The site on the C-terminal domain of Paenibacillus beta-galactosidase posed a mixed chemical problem: aromatic and aliphatic side chains lay across its strands, bordered by loops bearing polar and acidic groups. An antibody Fv had to cover the greasy surface without stranding its polar neighbours. All structures and binding outcomes here were computational predictions, not measurements.

Target: MQSRLPAGVTAQLRTDGDSDYVFLLNFSGAVARVELDQNGYVDVESGKVVTGQVELPVNGAYILRRNANTVQK

Starting Fv: VH: QVQLVQSGAEVRKPGASTKVSCKASGYTSLYDPTHWVRQAPGQGLEWMGIIVLGDVPATYAQKLQGRVTMTRDTSTSTVYMELSSLRSEDTAVYYCARTPPRSSYHFSIFAYWGQGTLVTVSS VL: QSVLTQPSSVSGTPGQRVTISCSGSSSNIGGHYVNWYQQLPGTAPKLLIYGNNKRPSGVPDRFSGSKSGTSASLAISGLQSEDEADYYCAALDSSLKAAVFGGGTKLTVL

Co-folded model of the target and the binder:
């Protein structure tokens, strides 16, 4: 995930044992497109499945969740 | 709605460390970012960094890199800021601040502030 | 040496309108939303304006914010004695990957 980030976007990863979480923070001052490295992400705020890419608004953040078994590498 | 309570004032010698706690009560979320901001006596506000999840914060202010550590205990809704190798210019009131609940688009909004913790560094 | 530039002080009389300027650059105000904080003596800052021009619940409508280019402004109409405080503008900065503040403006009500 971090190697795919646009300039000015940061990511933080966390797990609770069942789910993995990705927090994306947009410092860039522009709308940023972040390419997702796999399927299975859900936006925790809306509950919608997201695939392909997400658009981070200015000053925006996304909190994404997926099943923990897909991240155990 | 959200209430942030910080640990009490501290006096430290140069070269020591300080660790300030910030406990949230009321409506809270695992996902709400916490910022730390300090204010030296008679001076303005200075941003120190942001923590969202886990033991690794999203970013620290560049001038503090290597001396500041932010951690979180989700079981107690408490965030910690530790500043090491203290200098006299680190004398300040240290504030924690949180974004509004469910503010996934506007993590930069400091809607709730702790009461502040005075850390005095003197020889 | 704050990243955002504010006047060190402004003053007005009760009932008048005052403005507080905040000047930045393309890396901060030019690309990001501006927030304003009020700090009464001896207290923590309080959110006054967010998203350039929005007021949180409990903030009177005599406080307003605006942004143009790389500058922002806080206006206070119907000035009251309890408005005497320090005021800070803030924004994200893309170059620093940080939040940045103005140096603060002391408002005096004469």
């Amino acid at each position: 995930m971090q190697s795919r980030l646009p300039a000015g976007v940061t990511a933080q990863l966390r797990t609770d044992g069942d789910s993995d979480y990705v927090f994306l923070l947009n410092f860039s001052g522009a709308v940023a497109r972040v390419e997702l490295d796999q399927n299975g992400y859900v936006d925790v705020e809306s509950g919608k499945v997201v695939t392909g890419q997400v658009e981070l608004p200015v000053n925006g953040a996304y909190i994404l969740r997926r099943n923990a078994n897909t991240v155990q590498k | 709605q959200v209430q942030l309570v910080q640990s009490g004032a501290e006096v430290r010698k140069p070269g020591a460390s300080t660790k300030v706690s910030c406990k949230a009560s009321g409506y809270t979320s695992l996902y709400d970012p916490t910022h730390w901001v300090r204010q030296a006596p008679g001076q303005g506000l200075e941003w120190m960094g942001i923590i969202v999840l886990g033991d690794v914060p999203a970013t620290y202010a560049q001038k503090l890199q290597g001396r500041v550590t932010m951690t979180r205990d989700t079981s107690t809704s408490t965030v910690y800021m530790e500043l090491s190798s203290l200098r006299s210019e680190d004398t300040a009131v240290y504030y924690c601040a949180r974004t509004p609940p469910r503010s996934s688009y506007h993590f930069s909004i400091f809607a709730y502030w702790g009461q502040g913790t005075l850390v005095t560094v003197s020889s | 040496q704050s990243v955002l530039t504010q006047p060190s002080s402004v003053s007005g009389t009760p009932g008048q309108r005052v403005t507080i300027s905040c000047s930045g650059s393309s890396s901060n105000i030019g690309g990001h939303y501006v927030n304003w904080y009020q700090q009464l003596p001896g207290t923590a800052p309080k959110l006054l304006i967010y998203g350039n021009n929005k007021r949180p619940s409990g903030v009177p409508d005599r406080f307003s914010g605006s942004k143009s280019g790389t500058s922002a402004s806080l206006a206070i109409s119907g000035l009251q004695s309890e408005d005497e405080a320090d005021y800070y503008c803030a924004a994200l900065d893309s170059s620093l990957k940080a939040a940045v503040f103005g140096g603060g403006t002391k408002l005096t009500v004469l």

Numbering is sequential along each chain. Binder residues are marked VH or VL; unmarked residues are the target's. Each round was compared with the reference, the best design up to then, beginning with the starting Fv.

## Round 1: VH 31 and 104

Glutamine went in place of VH Tyr31, which lay against Tyr21, Val44 and Ile63, and aspartate in place of VH Ser104, whose backbone hydrogen-bonded to Ala61. With both made, predicted binding went down sharply. No reliable pose emerged, and neither mutation could be blamed individually.

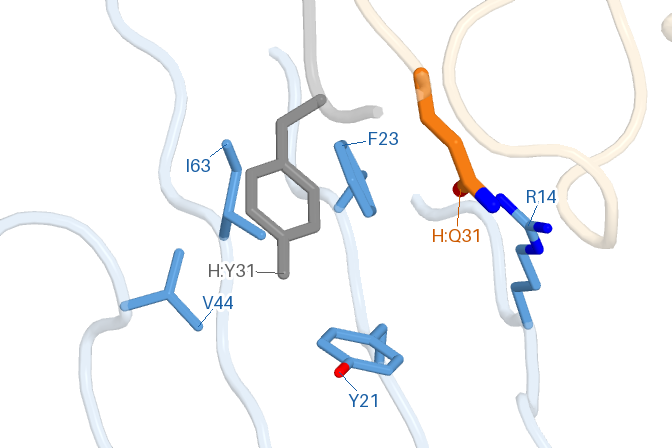
Glutamine (orange) in place of VH Tyr31 (gray), overlaid on the reference pose near Tyr21, Val44 and Ile63 (target, blue). In every panel, a dashed line is a polar contact in that particular model; the text goes by what most predictions agree on, which may be fewer bonds.

## Round 2: VH 53 and 107, VL 94

This round put phenylalanine in place of VH Leu53, glycine in place of VH Phe107 and asparagine in place of VL Ser94. The leucine had touched Tyr21 and bonded through its backbone to Gln12, the ring had nestled among residues 25–27 and 59–61, and the serine had met Ser28. The variant showed a large predicted affinity loss. Its placement was uncertain; removing so well-surrounded a ring was a plausible but unisolated cause.

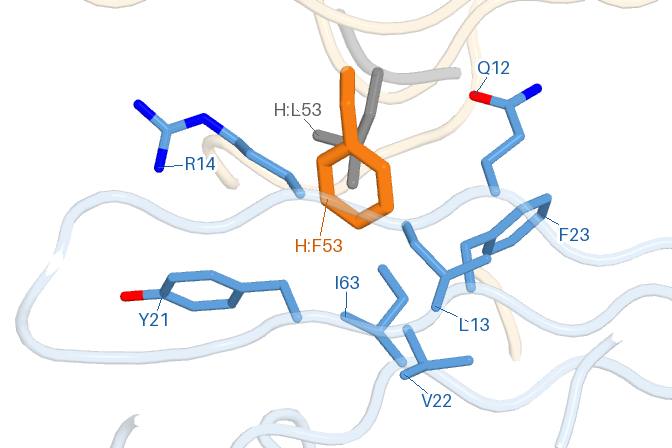
Phenylalanine in place of VH Leu53, near Gln12, Tyr21 and Phe23.

## Round 3: VL 92

Isoleucine went in place of VL Leu92, which rested on Phe27 and Asn59. Once it was introduced, the modelled interaction weakened greatly, leaving no trustworthy pose. These residues are isomers, so the trouble was probably shape: isoleucine branches nearer the backbone.

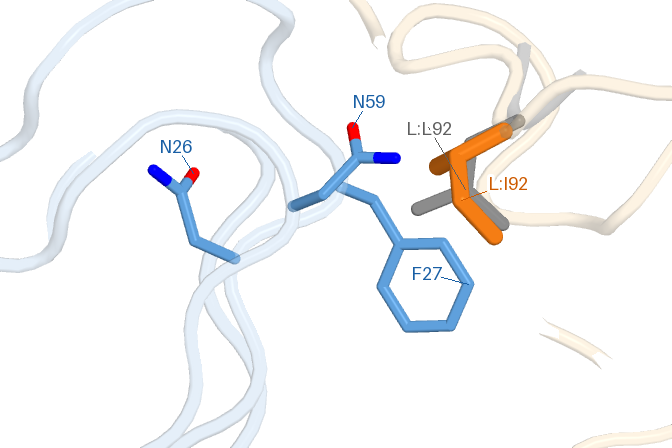
Isoleucine in place of VL Leu92, overlaid on the reference pose near Phe27 and Asn59.

## Round 4: VH 53 and 104

Lysine in place of VH Leu53, beside Tyr21, was paired with aspartate in place of VH Ser104, the backbone partner of Ala61. Taken together, they appeared to disfavor predicted binding strongly. The model found no settled arrangement; either new charge might have been costly to bury.

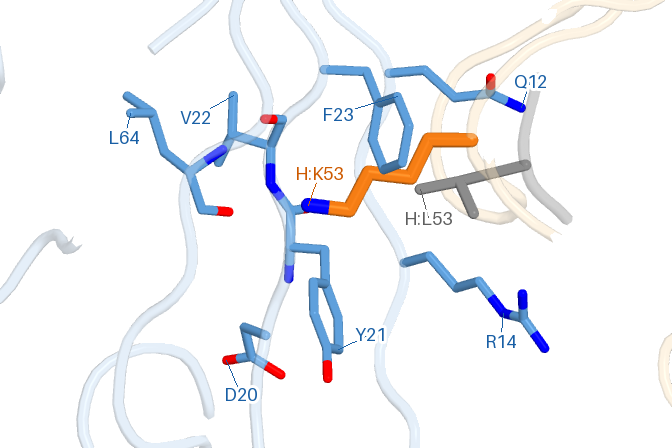
Lysine in place of VH Leu53, overlaid on the reference pose near Arg14, Tyr21 and Phe23.

## Round 5: VL 32

Asparagine went in place of VL His32, which hydrogen-bonded to the backbone of Phe27 and Gly29 and leaned on Gly29 and Asn59. With this mutation, predicted binding fell steeply. No new contacts could be trusted, but the smaller amide perhaps lacked the imidazole's reach and packing surface.

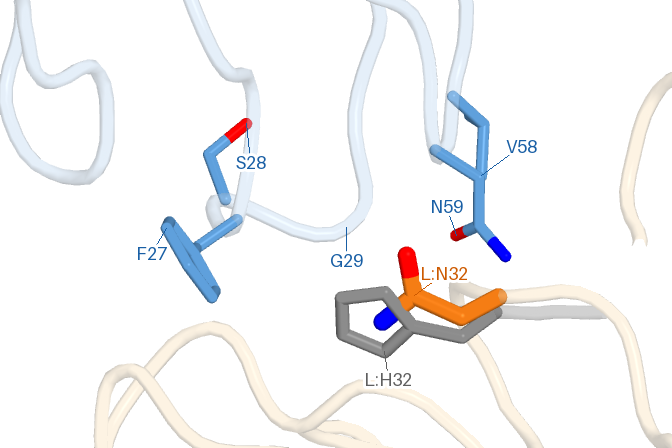
Asparagine in place of VL His32, overlaid on the reference pose near Phe27, Gly29 and Asn59.

## Round 6: VH 53

Tyrosine went in place of VH Leu53, the neighbour of Gln12 and Tyr21. The result was a large loss of predicted affinity, without a dependable pose. Since phenylalanine and lysine had also appeared in losing variants, the position seemed to suit a compact aliphatic group.

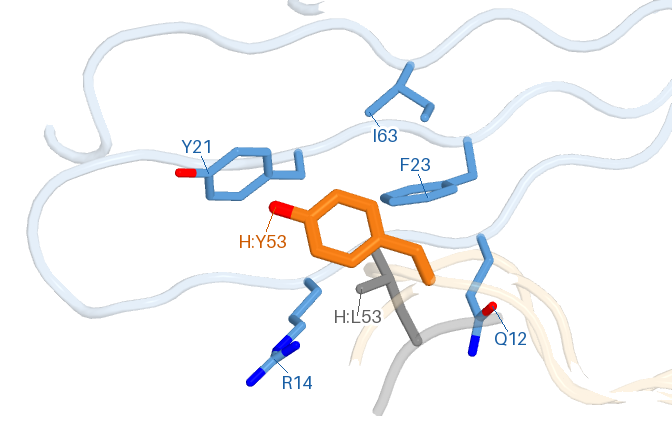
Tyrosine in place of VH Leu53, overlaid on the reference pose near Gln12, Tyr21 and Phe23.

## Round 7: VH 59 and 104, VL 33

Serine went in place of VH Thr59, which grazed Phe27; leucine in place of VH Ser104, bonded to Ala61; and histidine in place of VL Tyr33, which covered Val58 and Asn59. Once these were introduced, the computed interaction weakened. The pose was unresolved, leaving the smaller ring at VL 33 as just one suspect.

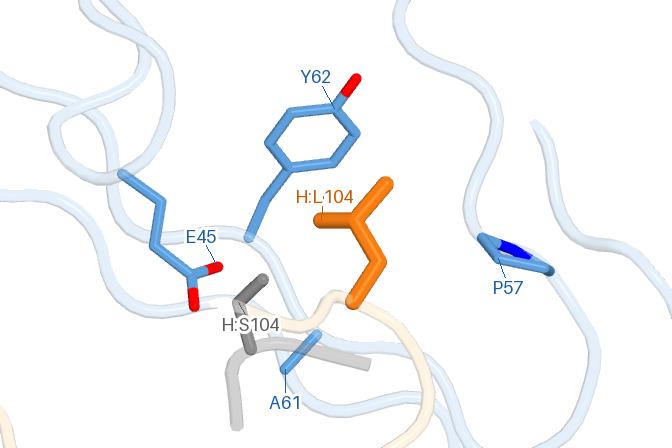
Leucine in place of VH Ser104, near Glu45, Pro57, Ala61 and Tyr62.

## Round 8: VL 31

Arginine went in place of VL Gly31, which only brushed Gly29 and Val58. On its own, it appeared to disfavor predicted binding heavily, and no credible pose remained. Such faint contacts explained little; the loop may have needed glycine's small size or backbone freedom.

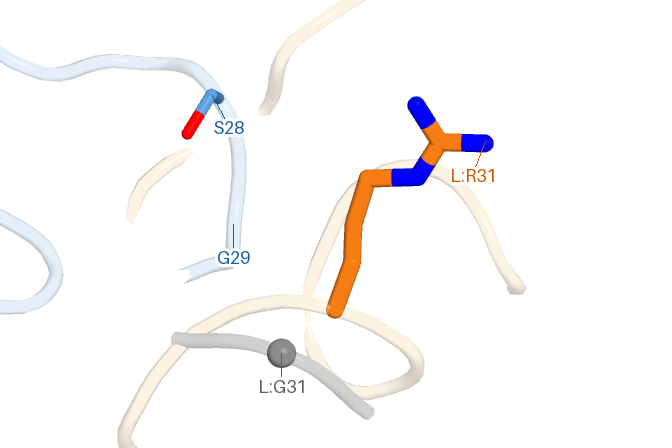
Arginine in place of VL Gly31, near Ser28 and Gly29.

## Round 9: VH 31 and 105, VL 32

Alanine went in place of VH Tyr31, phenylalanine in place of VH Tyr105 and arginine in place of VL His32. The originals had engaged, respectively, the Tyr21 patch, Pro57 and the loop around Gly29. With all three made, predicted binding dropped far. The complex was poorly defined, and two separate contact patches may have suffered at once.

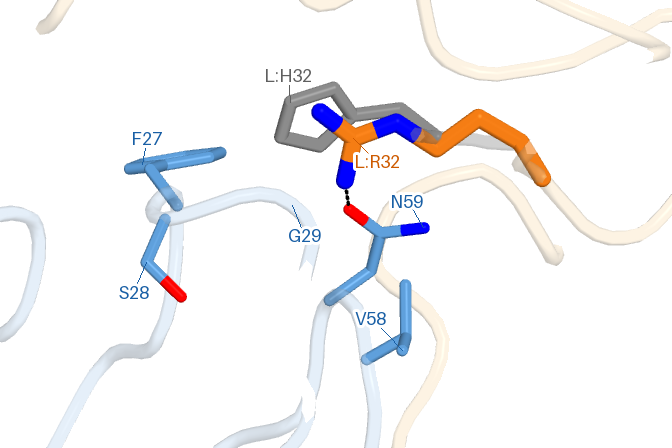
Arginine in place of VL His32, near Phe27, Gly29 and Asn59.

## Round 10: VH 59 and VL 31

Aspartate in place of VH Thr59 accompanied methionine in place of VL Gly31; the old residues had skimmed Phe27 and the Gly29–Val58 pair, respectively. Predicted affinity suffered a large loss, with no firm pose. This fitted a need for glycine at VL 31, although a carboxylate beside Phe27 could also have hurt.

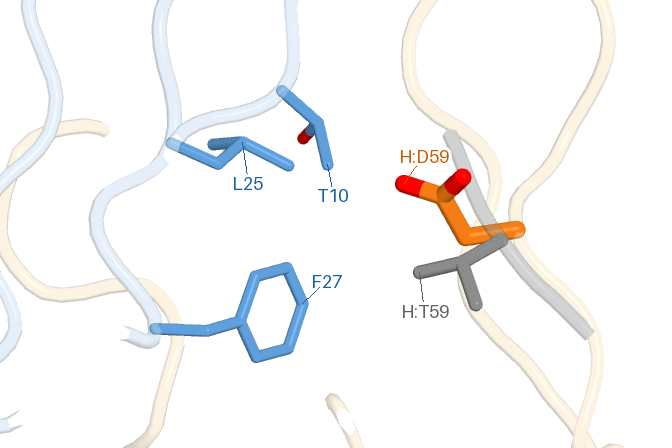
Aspartate in place of VH Thr59, overlaid on the reference pose near Thr10, Leu25 and Phe27.

## Round 11: VH 31

Aspartate went in place of VH Tyr31, the ring against Tyr21, Val44 and Ile63. Once it was introduced, the predicted interaction weakened severely. The model could not place this variant reliably, but a short, charged group was presumably a poor cover for that nonpolar patch.

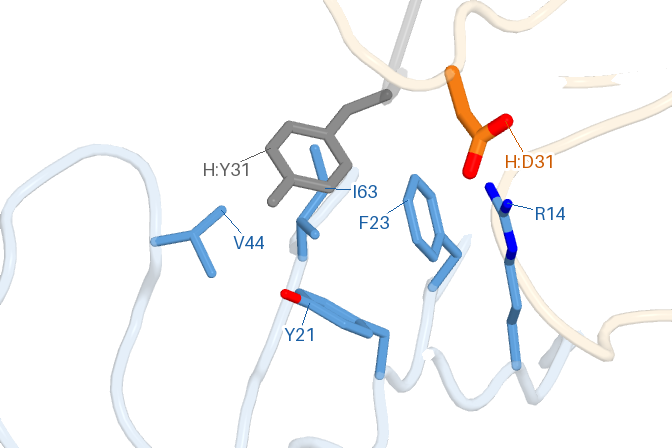
Aspartate in place of VH Tyr31, overlaid on the reference pose near Tyr21, Val44 and Ile63.

## Round 12: VH 52

Phenylalanine went in place of VH Val52, which sat against Phe23. Taken alone, it appeared to disfavor modelled binding. The pose was doubtful; the extra bulk may have disturbed how CDR-H2 met the strands.

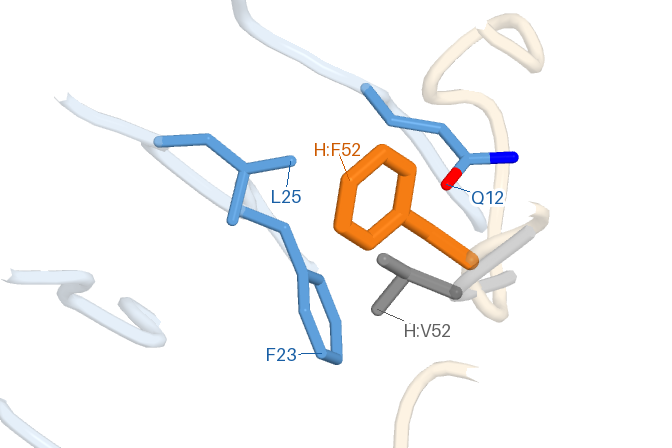
Phenylalanine in place of VH Val52, overlaid on the reference pose near Gln12, Phe23 and Leu25.

## Round 13: VH 57, 101 and 104

Alanine went in place of VH Pro57, which grazed Gln12; tyrosine in place of VH Pro101, which had no lasting contact; and lysine in place of VH Ser104, bonded to Ala61. With these made, predicted binding went up, and the variant became the reference.

VH Ala57 now rested on Gln12. VH Tyr101 lay across Ala61, Tyr62 and Ile63 and hydrogen-bonded to the Ile63 backbone. VH Lys104 kept the Ala61 bond, stretched along Pro57 and Tyr62, and bonded to the Glu55 backbone. Unchanged VH Ser103 gained hydrogen bonds to Asp43 and Glu45 and contact with Tyr62, while VH Ser108 lost its bond to Asn59. Tyrosine and lysine both pair a nonpolar body with a polar tip, which probably suited this mixed surface, but no mutation was tested alone.

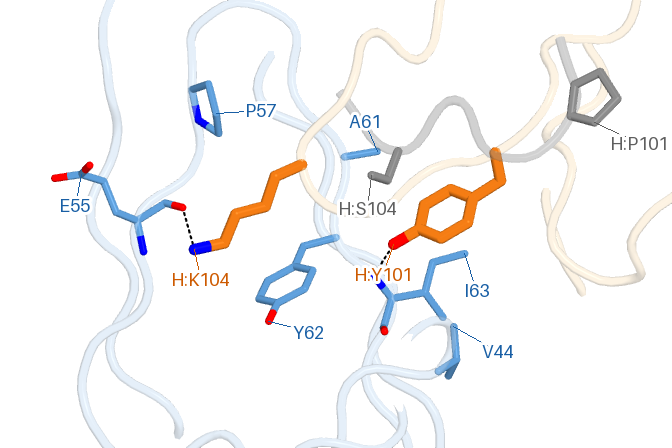
Lysine in place of VH Ser104 and tyrosine in place of VH Pro101, with the earlier binder overlaid on the new pose near Glu55, Pro57, Tyr62 and Ile63.

## Round 14: VH 105

Glycine went in place of VH Tyr105, which by now engaged the target only through a backbone bond to Ala61. The variant brought a predicted affinity gain and became the reference. That bond survived, and VL His32 lost a contact with Ser28. The contacts did not explain the gain; glycine may have eased the turn in CDR-H3.

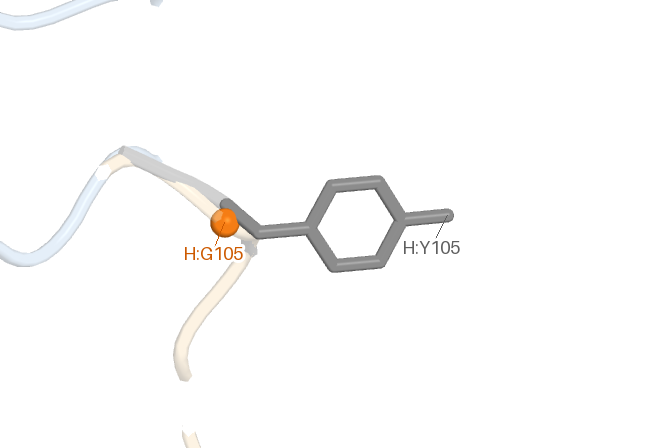
Glycine in place of VH Tyr105, with no target residue close enough to draw.

## Round 15: VH 31

Arginine went in place of VH Tyr31, now resting on Val44 and Ile63. Once it was introduced, the computed interaction weakened drastically, and no convincing pose remained. Both charges had now fared badly here, suggesting that the patch preferred a neutral ring.

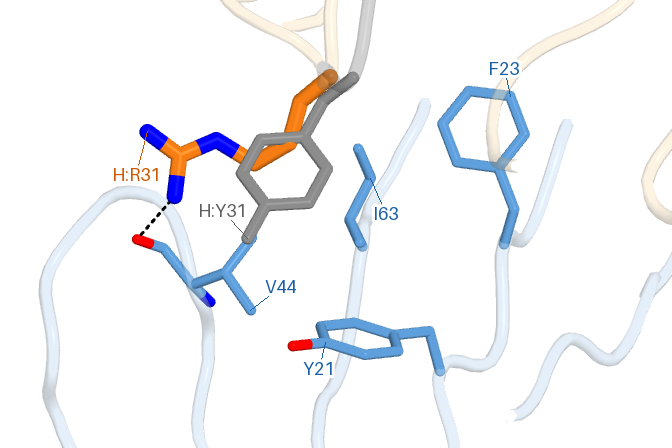
Arginine in place of VH Tyr31, near Tyr21, Val44 and Ile63.

## Round 16: VH 52, 54 and 101

Phenylalanine went in place of VH Val52, against Phe23; serine in place of VH Gly54, which brushed Arg14; and valine in place of VH Tyr101, which spanned Ala61 to Ile63. Together they appeared to disfavor predicted binding strongly.

VH Phe52 reached Phe23, Leu25 and Ile63, and VH Val56 also met Phe23, but VH Ser54 merely grazed Phe23 and VH Val101 only skimmed Glu45. VH Ser103 let go of Glu45 and Tyr62, and VH Lys104 of Glu55. Losing the tyrosine may have loosened CDR-H3, though the phenylalanine had already been unfavorable alone.

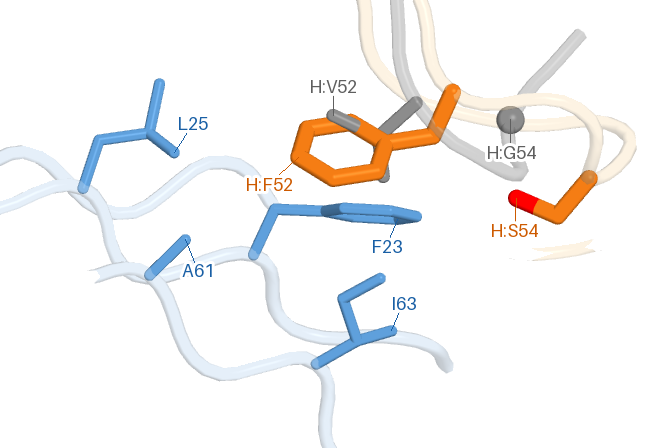
Phenylalanine in place of VH Val52 and serine in place of VH Gly54, with the earlier binder overlaid on the new pose near Phe23, Leu25 and Ile63.

## Round 17: VH 50 and 108

Leucine went in place of VH Ile50, now only glancing off Leu25, and aspartate in place of VH Ser108, which had no persistent contact. With both made, predicted binding rose, giving a new reference. VH Leu50 stayed marginal, while VH Asp108 restored a hydrogen bond to Asn59. A carboxylate accepts bonds well from an amide, making this a likely explanation, though the mutations were never separated.

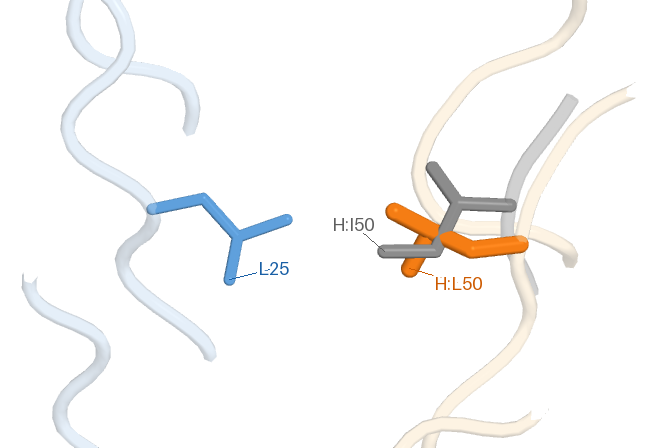
Leucine in place of VH Ile50, beside Leu25.

## What the target asked for

The round 17 design was the best overall, with a confidently modelled interface and far stronger predicted binding than the start. It carried VH Leu50, Ala57, Tyr101, Lys104, Gly105 and Asp108.

Final Fv: VH: QVQLVQSGAEVRKPGASTKVSCKASGYTSLYDPTHWVRQAPGQGLEWMGLIVLGDVAATYAQKLQGRVTMTRDTSTSTVYMELSSLRSEDTAVYYCARTPYRSKGHFDIFAYWGQGTLVTVSS VL: QSVLTQPSSVSGTPGQRVTISCSGSSSNIGGHYVNWYQQLPGTAPKLLIYGNNKRPSGVPDRFSGSKSGTSASLAISGLQSEDEADYYCAALDSSLKAAVFGGGTKLTVL

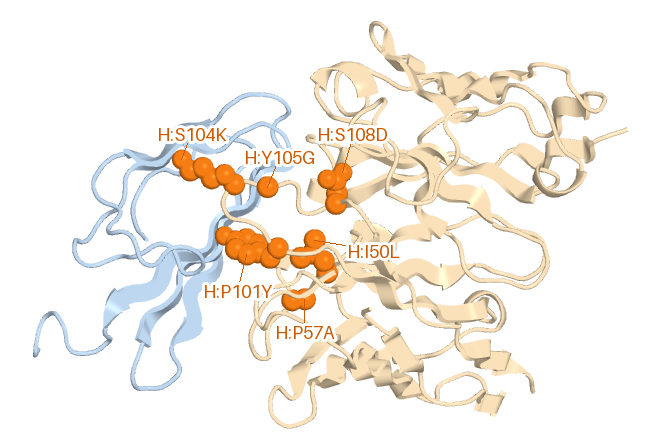
The final complex, with the target pale blue, the binder pale orange and the changed side chains as orange spheres.

The predictions favored a CDR-H3 that bonded to the target's backbone at Asn59 and Ala61, with VH Phe107 seated between residues 25–27 and 59–61. The preferred loop also had an aromatic hydrogen-bonder at VH 101, a small hydroxyl at VH 103 facing Asp43 and Glu45, a long amine at VH 104, glycine at VH 105 and a carboxylate at VH 108. Of these, only the glycine was tested alone.

Around that loop, they favored tyrosine at VH 31 over Val44 and Ile63, compact aliphatic groups at VH 52 and 53 against Phe23 and Tyr21, and retention of VL Gly31, His32 and Leu92 beside Phe27, Gly29 and Asn59. They argued against charge at VH 31, rings at VH 52 or 53, bulk at VL 31, and even conservative swaps at VL 32 and 92.